# Side-chain replacements in a minibinder designed against Wag31

Target, cell wall synthesis protein Wag31 from Actinomycetes (possibly a single domain): MRDGRDGARGFGGGLTADDIRDVAFGKPPLGRSGYAQDAVDAFLDRIEGEFRSGRFTLTAADIREIAFARPRFGRRGYNEEEVDAFLDLIETEIRRRGGR

Starting minibinder, 93 residues: MRKRKILTEEDLEKNKKIFKKLMKKMGKNADEVLKEAKKIVDEKRKKEGLTPKQYFVELYYTYPELAGLEGNPEARKDFLRLALAAYRKAKEQ

All structures, and the direction of every change in binding, came from computation and were not checked by experiment.

The site on the target combined hydrophobic residues (L15, V23, F25, A85, F86, L89), acidic residues (D19, D22, D41, E82, D88, E93) and an accessible stretch of loop backbone from V23 to F25. The starting binder met it with its N-terminal loop and helices 3 and 4. Each variant was compared with its parent, the best design up to that point.

## 1. R88L

Binder R88, in helix 4, lay against target N79 and formed a salt bridge with target E82. With leucine in its place, predicted affinity fell sharply. No reliable bound arrangement emerged, probably because a short, neutral side chain could not pair with the carboxylate.

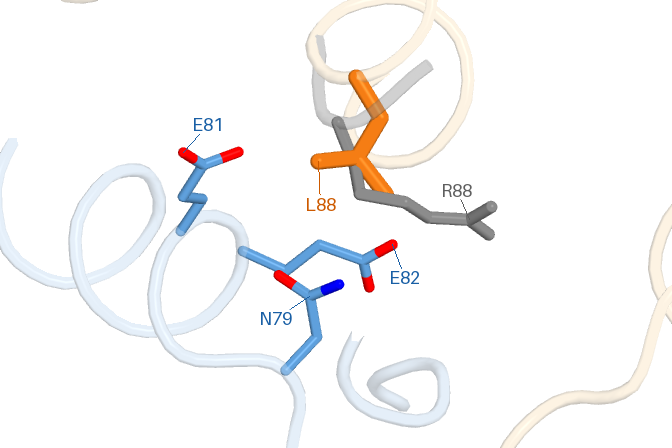
R88L near target N79, E81 and E82, with the old side chain in gray, the new one in orange and target residues in blue. In every panel, a dashed line is a polar contact in that particular model; some don't hold up in repeat predictions, and the text doesn't count them.

## 2. Y60R

The ring of binder Y60, in helix 3, rested on target L15 and L89. Arginine was predicted to weaken binding greatly. The complex could not be modelled with confidence, but the two leucines likely suited an aromatic ring better than a charged group.

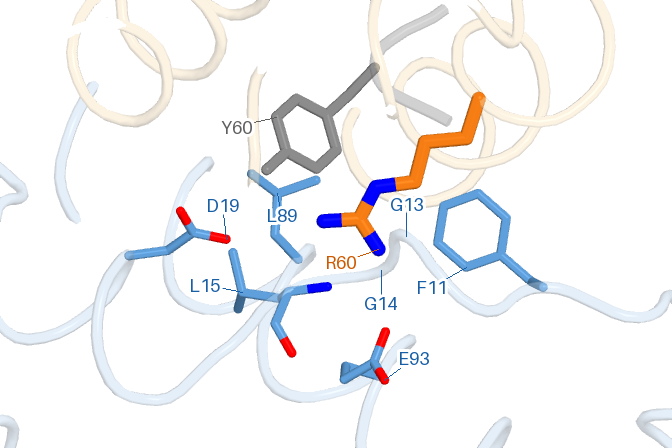
Y60R, overlaid on the parent's pose, with target F11, G13, G14, L15, D19, L89 and E93.

## 3. R81K

In helix 4, binder R81 hydrogen-bonded to the backbone of target D22 and touched target A24. The lysine variant came out behind in the prediction, and its placement was uncertain. Since the charge was preserved, arginine's reach or broader hydrogen-bonding group may have mattered.

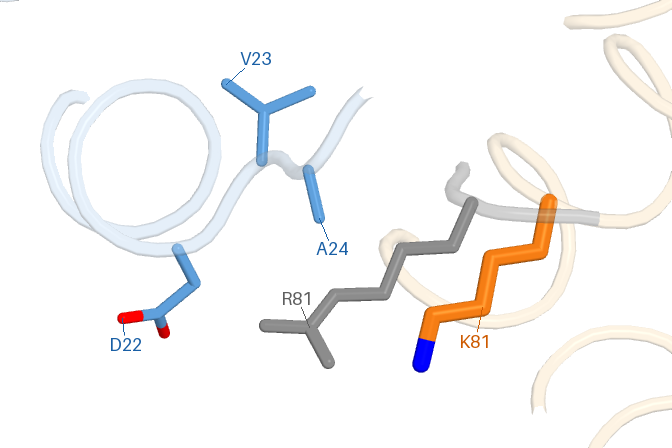
R81K beside target D22, V23 and A24.

## 4. V57L

Binder V57, in helix 3, sat against target D88, L89 and T92. Predicted affinity dropped steeply with leucine, and no dependable pose was found. Both residues are hydrophobic, which suggested that this spot had little room for a longer side chain.

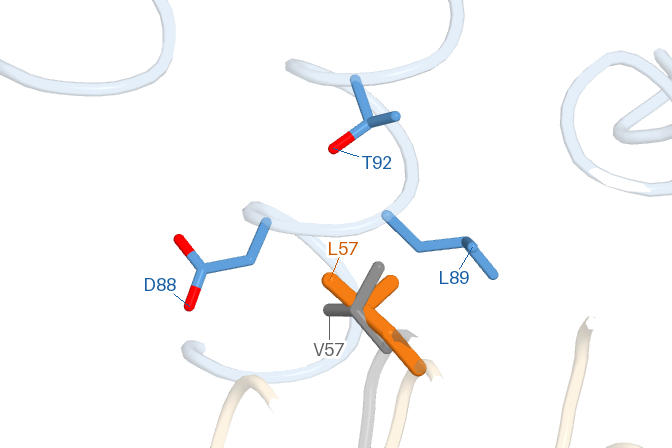
V57L with target D88, L89 and T92.

## 5. Y61K+R76A

Binder Y61 (helix 3) touched target G14, T92 and R96 and hydrogen-bonded to target E93. Binder R76 (helix 4) formed a salt bridge with target D19 and hydrogen bonds to the backbone of target G13 and G14. The pair came out far behind in the prediction, with no well-defined complex. Losing either set of contacts could have been responsible.

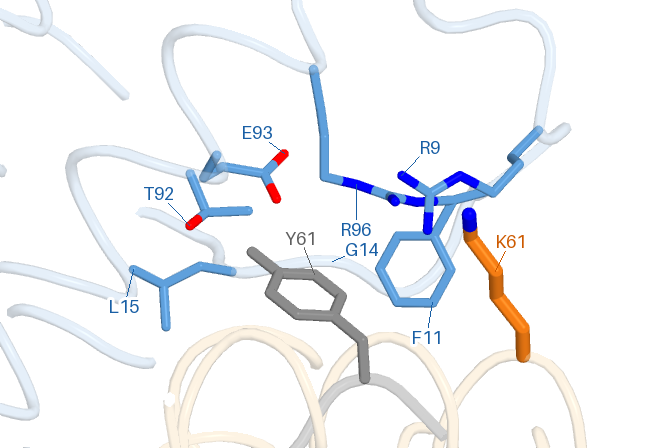
Y61K, overlaid on the parent's pose, with target R9, F11, G14, L15, T92, E93 and R96.

## 6. A75L

Binder A75, in helix 4, had no consistent contact with the target. Leucine was predicted to strengthen binding, and A75L was carried forward. L75 made no regular contact either. Elsewhere, binder K91 came to rest on target E81, while the backbone of binder R2 lost a hydrogen bond to target D45. The benefit may have been indirect, through better packing within the binder.

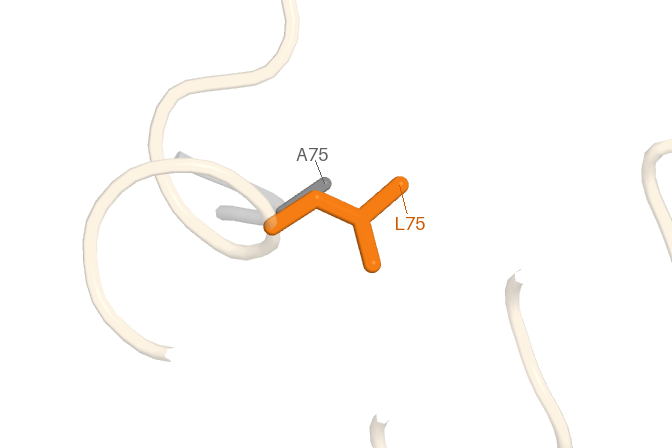
A75L, with no target residue near enough to be drawn.

## 7. L84I

Binder L84, in helix 4, nestled among target F25, E82, A85 and F86. Predicted affinity fell with isoleucine. I84 kept target E82 and F86 but lost F25 and A85, suggesting that a side chain branching nearer the backbone filled this patch less completely.

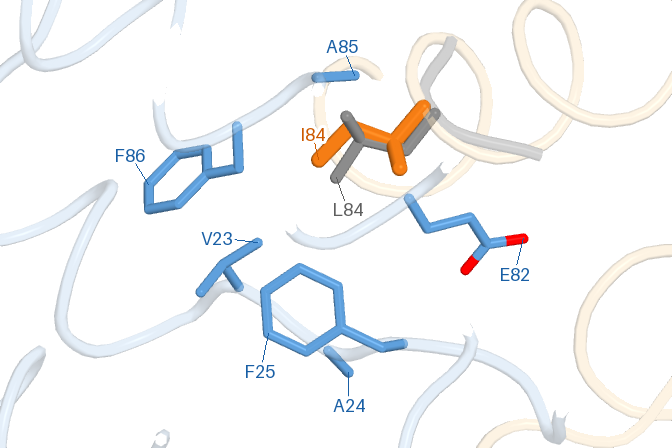
L84I among target V23, A24, F25, E82, A85 and F86.

## 8. R4M+T62K

From the N-terminal loop, binder R4 formed salt bridges with target D41 and D45, touched target V23 and L44, and hydrogen-bonded to the backbone of target I20 and V23. Its own backbone bonded to target Y78. Binder T62 (helix 3) had no lasting target contact. Together the replacements were predicted to weaken binding substantially, and the pose became unreliable. Methionine's inability to reproduce arginine's polar network was a plausible cause, though T62K may also have contributed.

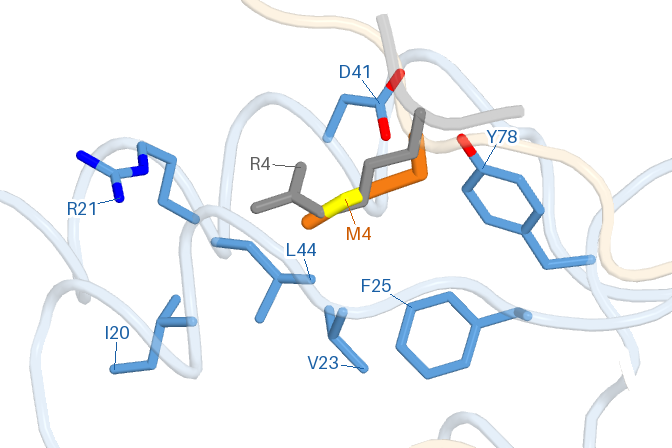
R4M with target I20, R21, V23, F25, D41, L44 and Y78.

## 9. K53F+Y87R

Binder K53 (helix 3) leaned on target D88, and binder Y87 (helix 4) on target A85. A large fall in predicted affinity followed, leaving no trustworthy pose. The variant removed both a positive charge beside an acid and a ring over an alanine, and either loss might have been costly.

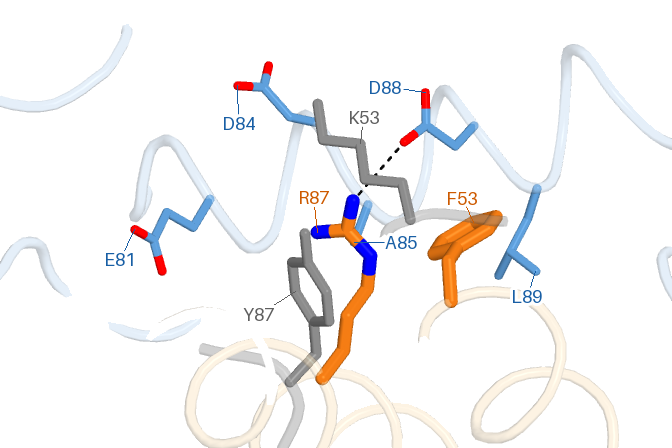
K53F+Y87R with target E81, D84, A85, D88 and L89.

## 10. I40F

Binder I40, in helix 2, did not steadily engage the target. Phenylalanine came out far behind in the prediction, and the binder could not be placed reliably. Interface contacts did not explain this; the bulky ring may have disturbed the binder's fold.

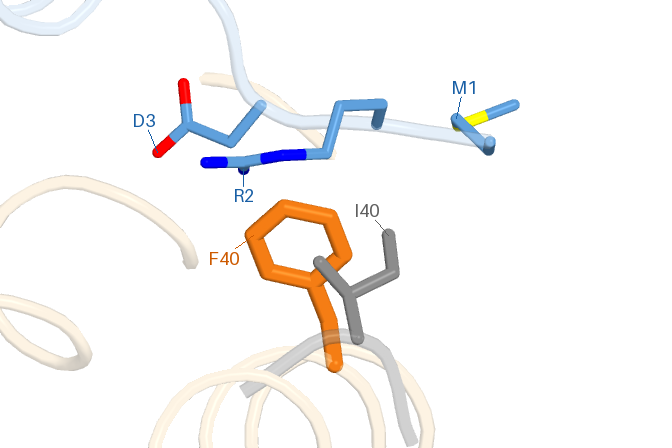
I40F, overlaid on the parent's pose, with target M1, R2 and D3.

## 11. T62I

Binder T62, which lacked a regular target partner, was now replaced alone. Predicted affinity fell markedly, and the bound arrangement was unresolved. Threonine's hydroxyl may have supported the local structure of helix 3. This sensitivity also cautioned against blaming variant 8 on R4M alone.

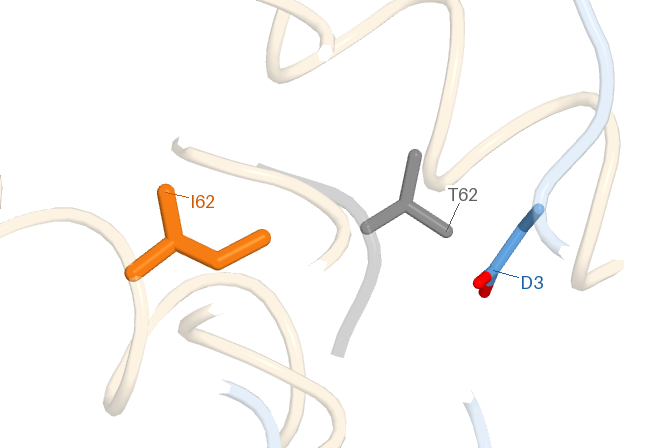
T62I, overlaid on the parent's pose, with target D3.

## 12. A83L

Binder A83, next to L84 in helix 4, made no persistent target contact. With leucine, predicted affinity rose greatly, and A83L joined A75L in the parent. L83 gained no steady partner on the target, but binder Y60 acquired a hydrogen bond to target D19. The larger side chain may have firmed up the binder's helical packing and so helped position Y60.

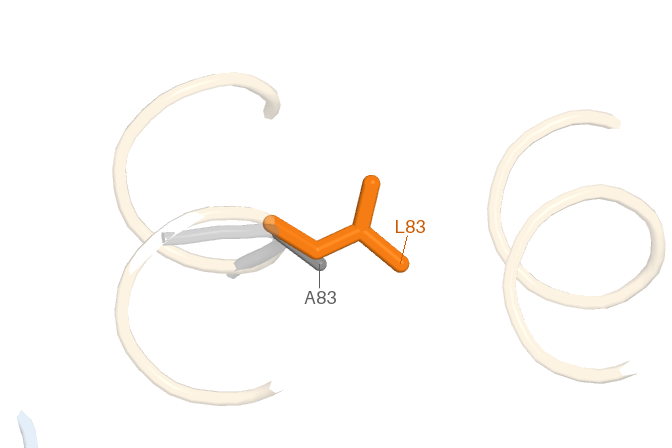
A83L, with no target residue within drawing range.

## 13. R81W+Y87T

In helix 4, binder R81 touched target A24 and hydrogen-bonded to the backbone of target D22, while binder Y87 now covered target E81 and A85. This combination was predicted to weaken binding severely. W81 retained both contacts, T87 only grazed target E81, E82 and A85, and binder I6 picked up target R76. Reduced coverage at binder position 87 was one likely factor, but neither replacement was tested alone.

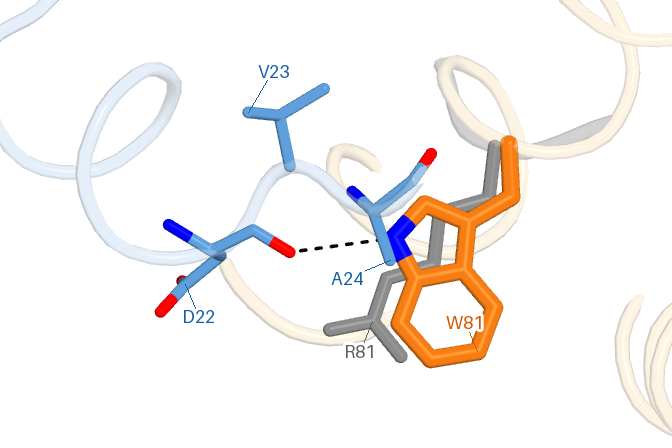
R81W beside target D22, V23 and A24.

## 14. E92M

Binder E92, at the end of helix 4, only brushed target P29 and N79. Predicted affinity was essentially unchanged, and the parent was retained. M92 had no stable target contact, consistent with a peripheral position that contributed little.

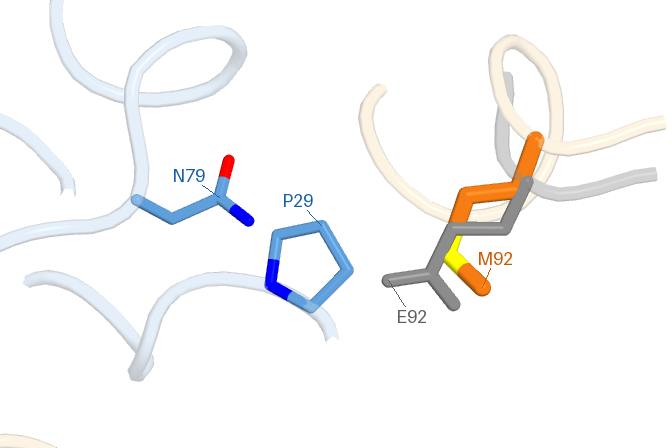
E92M near target P29 and N79.

## 15. Y87R

Binder Y87, lying across target E81 and A85, was this time replaced by itself. The variant came out far behind in the prediction. R87 kept only target A85, and binder Y60 lost its hydrogen bond to target D19. New contacts, a salt bridge from binder K53 to target E91 and packing of binder P64 and R76 against target F11, did not compensate. Despite the nearby acids, the position apparently favored a broad ring over a positive charge.

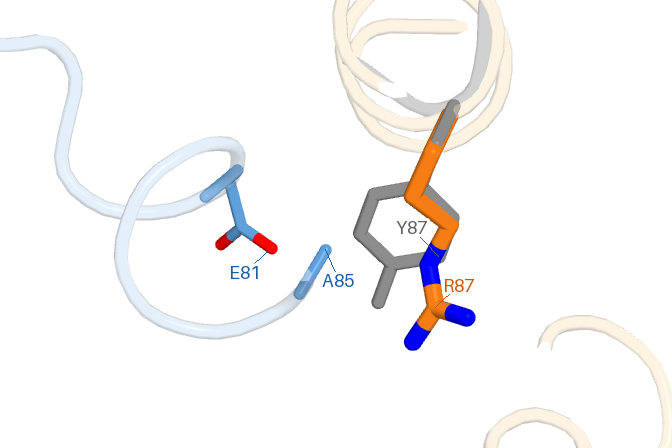
Y87R with target E81 and A85.

## 16. Y60Q

In the parent, binder Y60 rested on target L15 and L89 and hydrogen-bonded to target D19. Glutamine lowered predicted affinity drastically and gave no convincing pose. Glutamine and arginine can both donate hydrogen bonds, so this result and variant 2 pointed to the ring's packing as the missing feature.

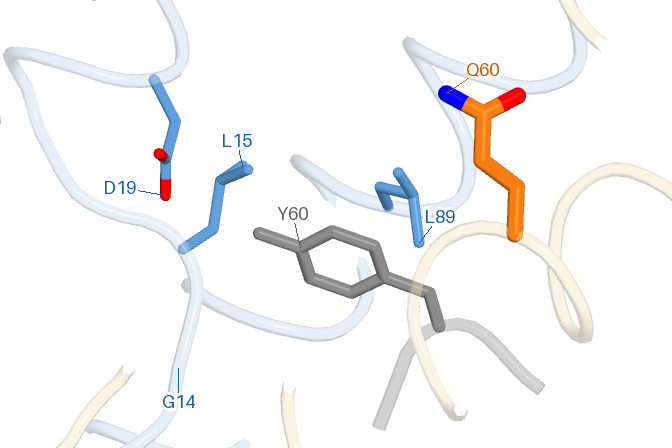
Y60Q, overlaid on the parent's pose, with target G14, L15, D19 and L89.

## 17. L84R

Binder L84 still occupied the patch formed by target F25, E82, A85 and F86. Arginine was predicted to weaken binding by a wide margin, and the docking was uncertain. Burying a charge against two phenylalanines probably cost more than pairing with target E82 could repay.

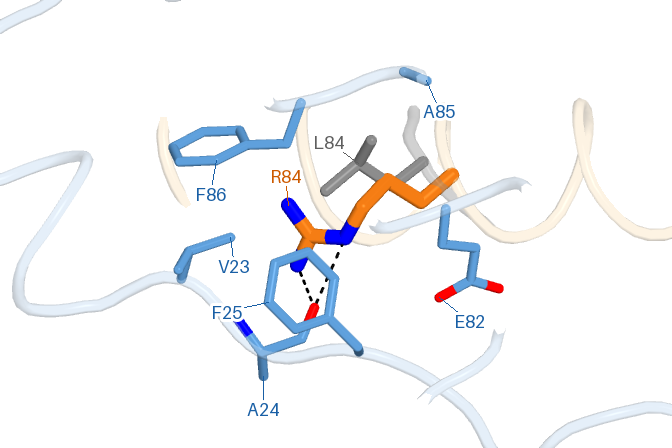
L84R among target V23, A24, F25, E82, A85 and F86.

## 18. Y61H

Binder Y61 lay against target G14, T92 and R96, with a hydrogen bond to target E93. Predicted affinity fell heavily with histidine. H61 lost these contacts and merely skimmed target F11, presumably because the smaller ring lacked tyrosine's reach. Losing Y61 might therefore have sufficed to set back variant 5, where the effect of R76A remained unknown.

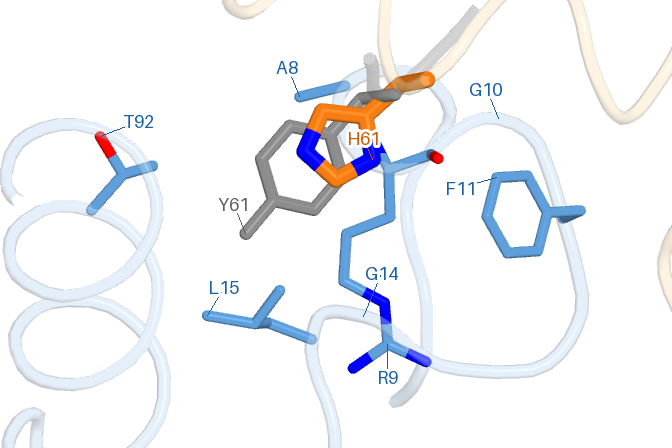
Y61H with target A8, R9, G10, F11, G14, L15 and T92.

## 19. I18E+D78L

Neither binder I18 (helix 1) nor binder D78 (helix 4) was in sustained contact with the target. The variant came out ahead in the prediction, and both replacements were kept. The new residues also lacked steady target contacts, leaving the gain without a direct explanation. Glutamate and leucine both favor helices and may have stabilized the binder, but their contributions were not separated.

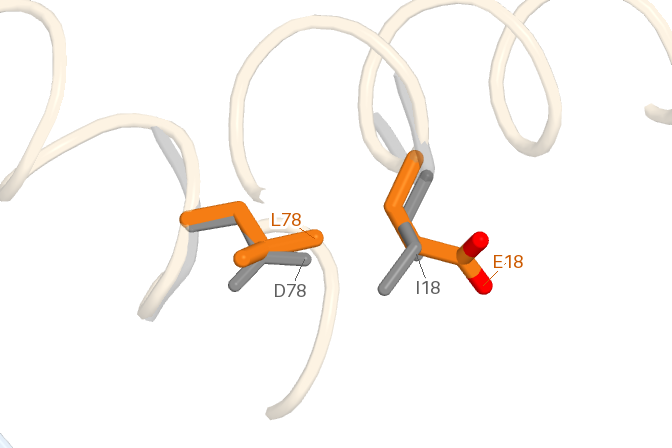
I18E+D78L, with no target residue close enough to appear.

## The resulting design

The best design carried I18E+A75L+D78L+A83L. It came out far ahead of the starting binder in the prediction, with a confidently modelled interface.

Final sequence: MRKRKILTEEDLEKNKKEFKKLMKKMGKNADEVLKEAKKIVDEKRKKEGLTPKQYFVELYYTYPELAGLEGNPELRKLFLRLLLAAYRKAKEQ

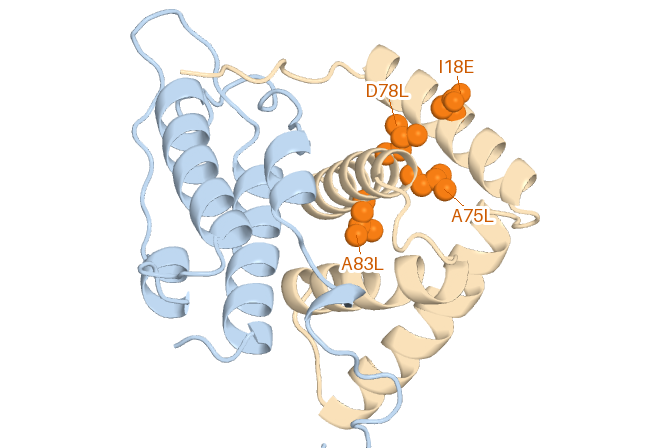
The whole final complex, with the target in pale blue, the binder in pale orange and side chains that differ from the start as orange spheres.

## What the predictions favor against Wag31

The predictions favored closely fitted nonpolar and aromatic side chains on binder helices 3 and 4. These were leucine at 84 against target F25 and F86, compact valine at 57, and tyrosines at 60, 61 and 87. The first two tyrosines combined packing with hydrogen bonds to target D19 and E93, respectively.

Around them, binder arginines met the target's acids and backbone. Single replacements supported R88, opposite target E82, and more modestly R81. The case for binder R4 and R76, opposite target D41 and D19, rested on modelled contacts and paired replacements. Binder I6, L7, F56 and L80 added nonpolar contacts but were never varied.

The changes to avoid were charged or smaller side chains at the packing positions, even conservative changes of shape at binder V57 and L84, and the replacements tried at I40 and T62 outside the contact surface. Every gain came from positions without steady target contact and included a new leucine in helix 4. The predictions thus favored preserving the contact residues and seeking improvement in the helices that support them.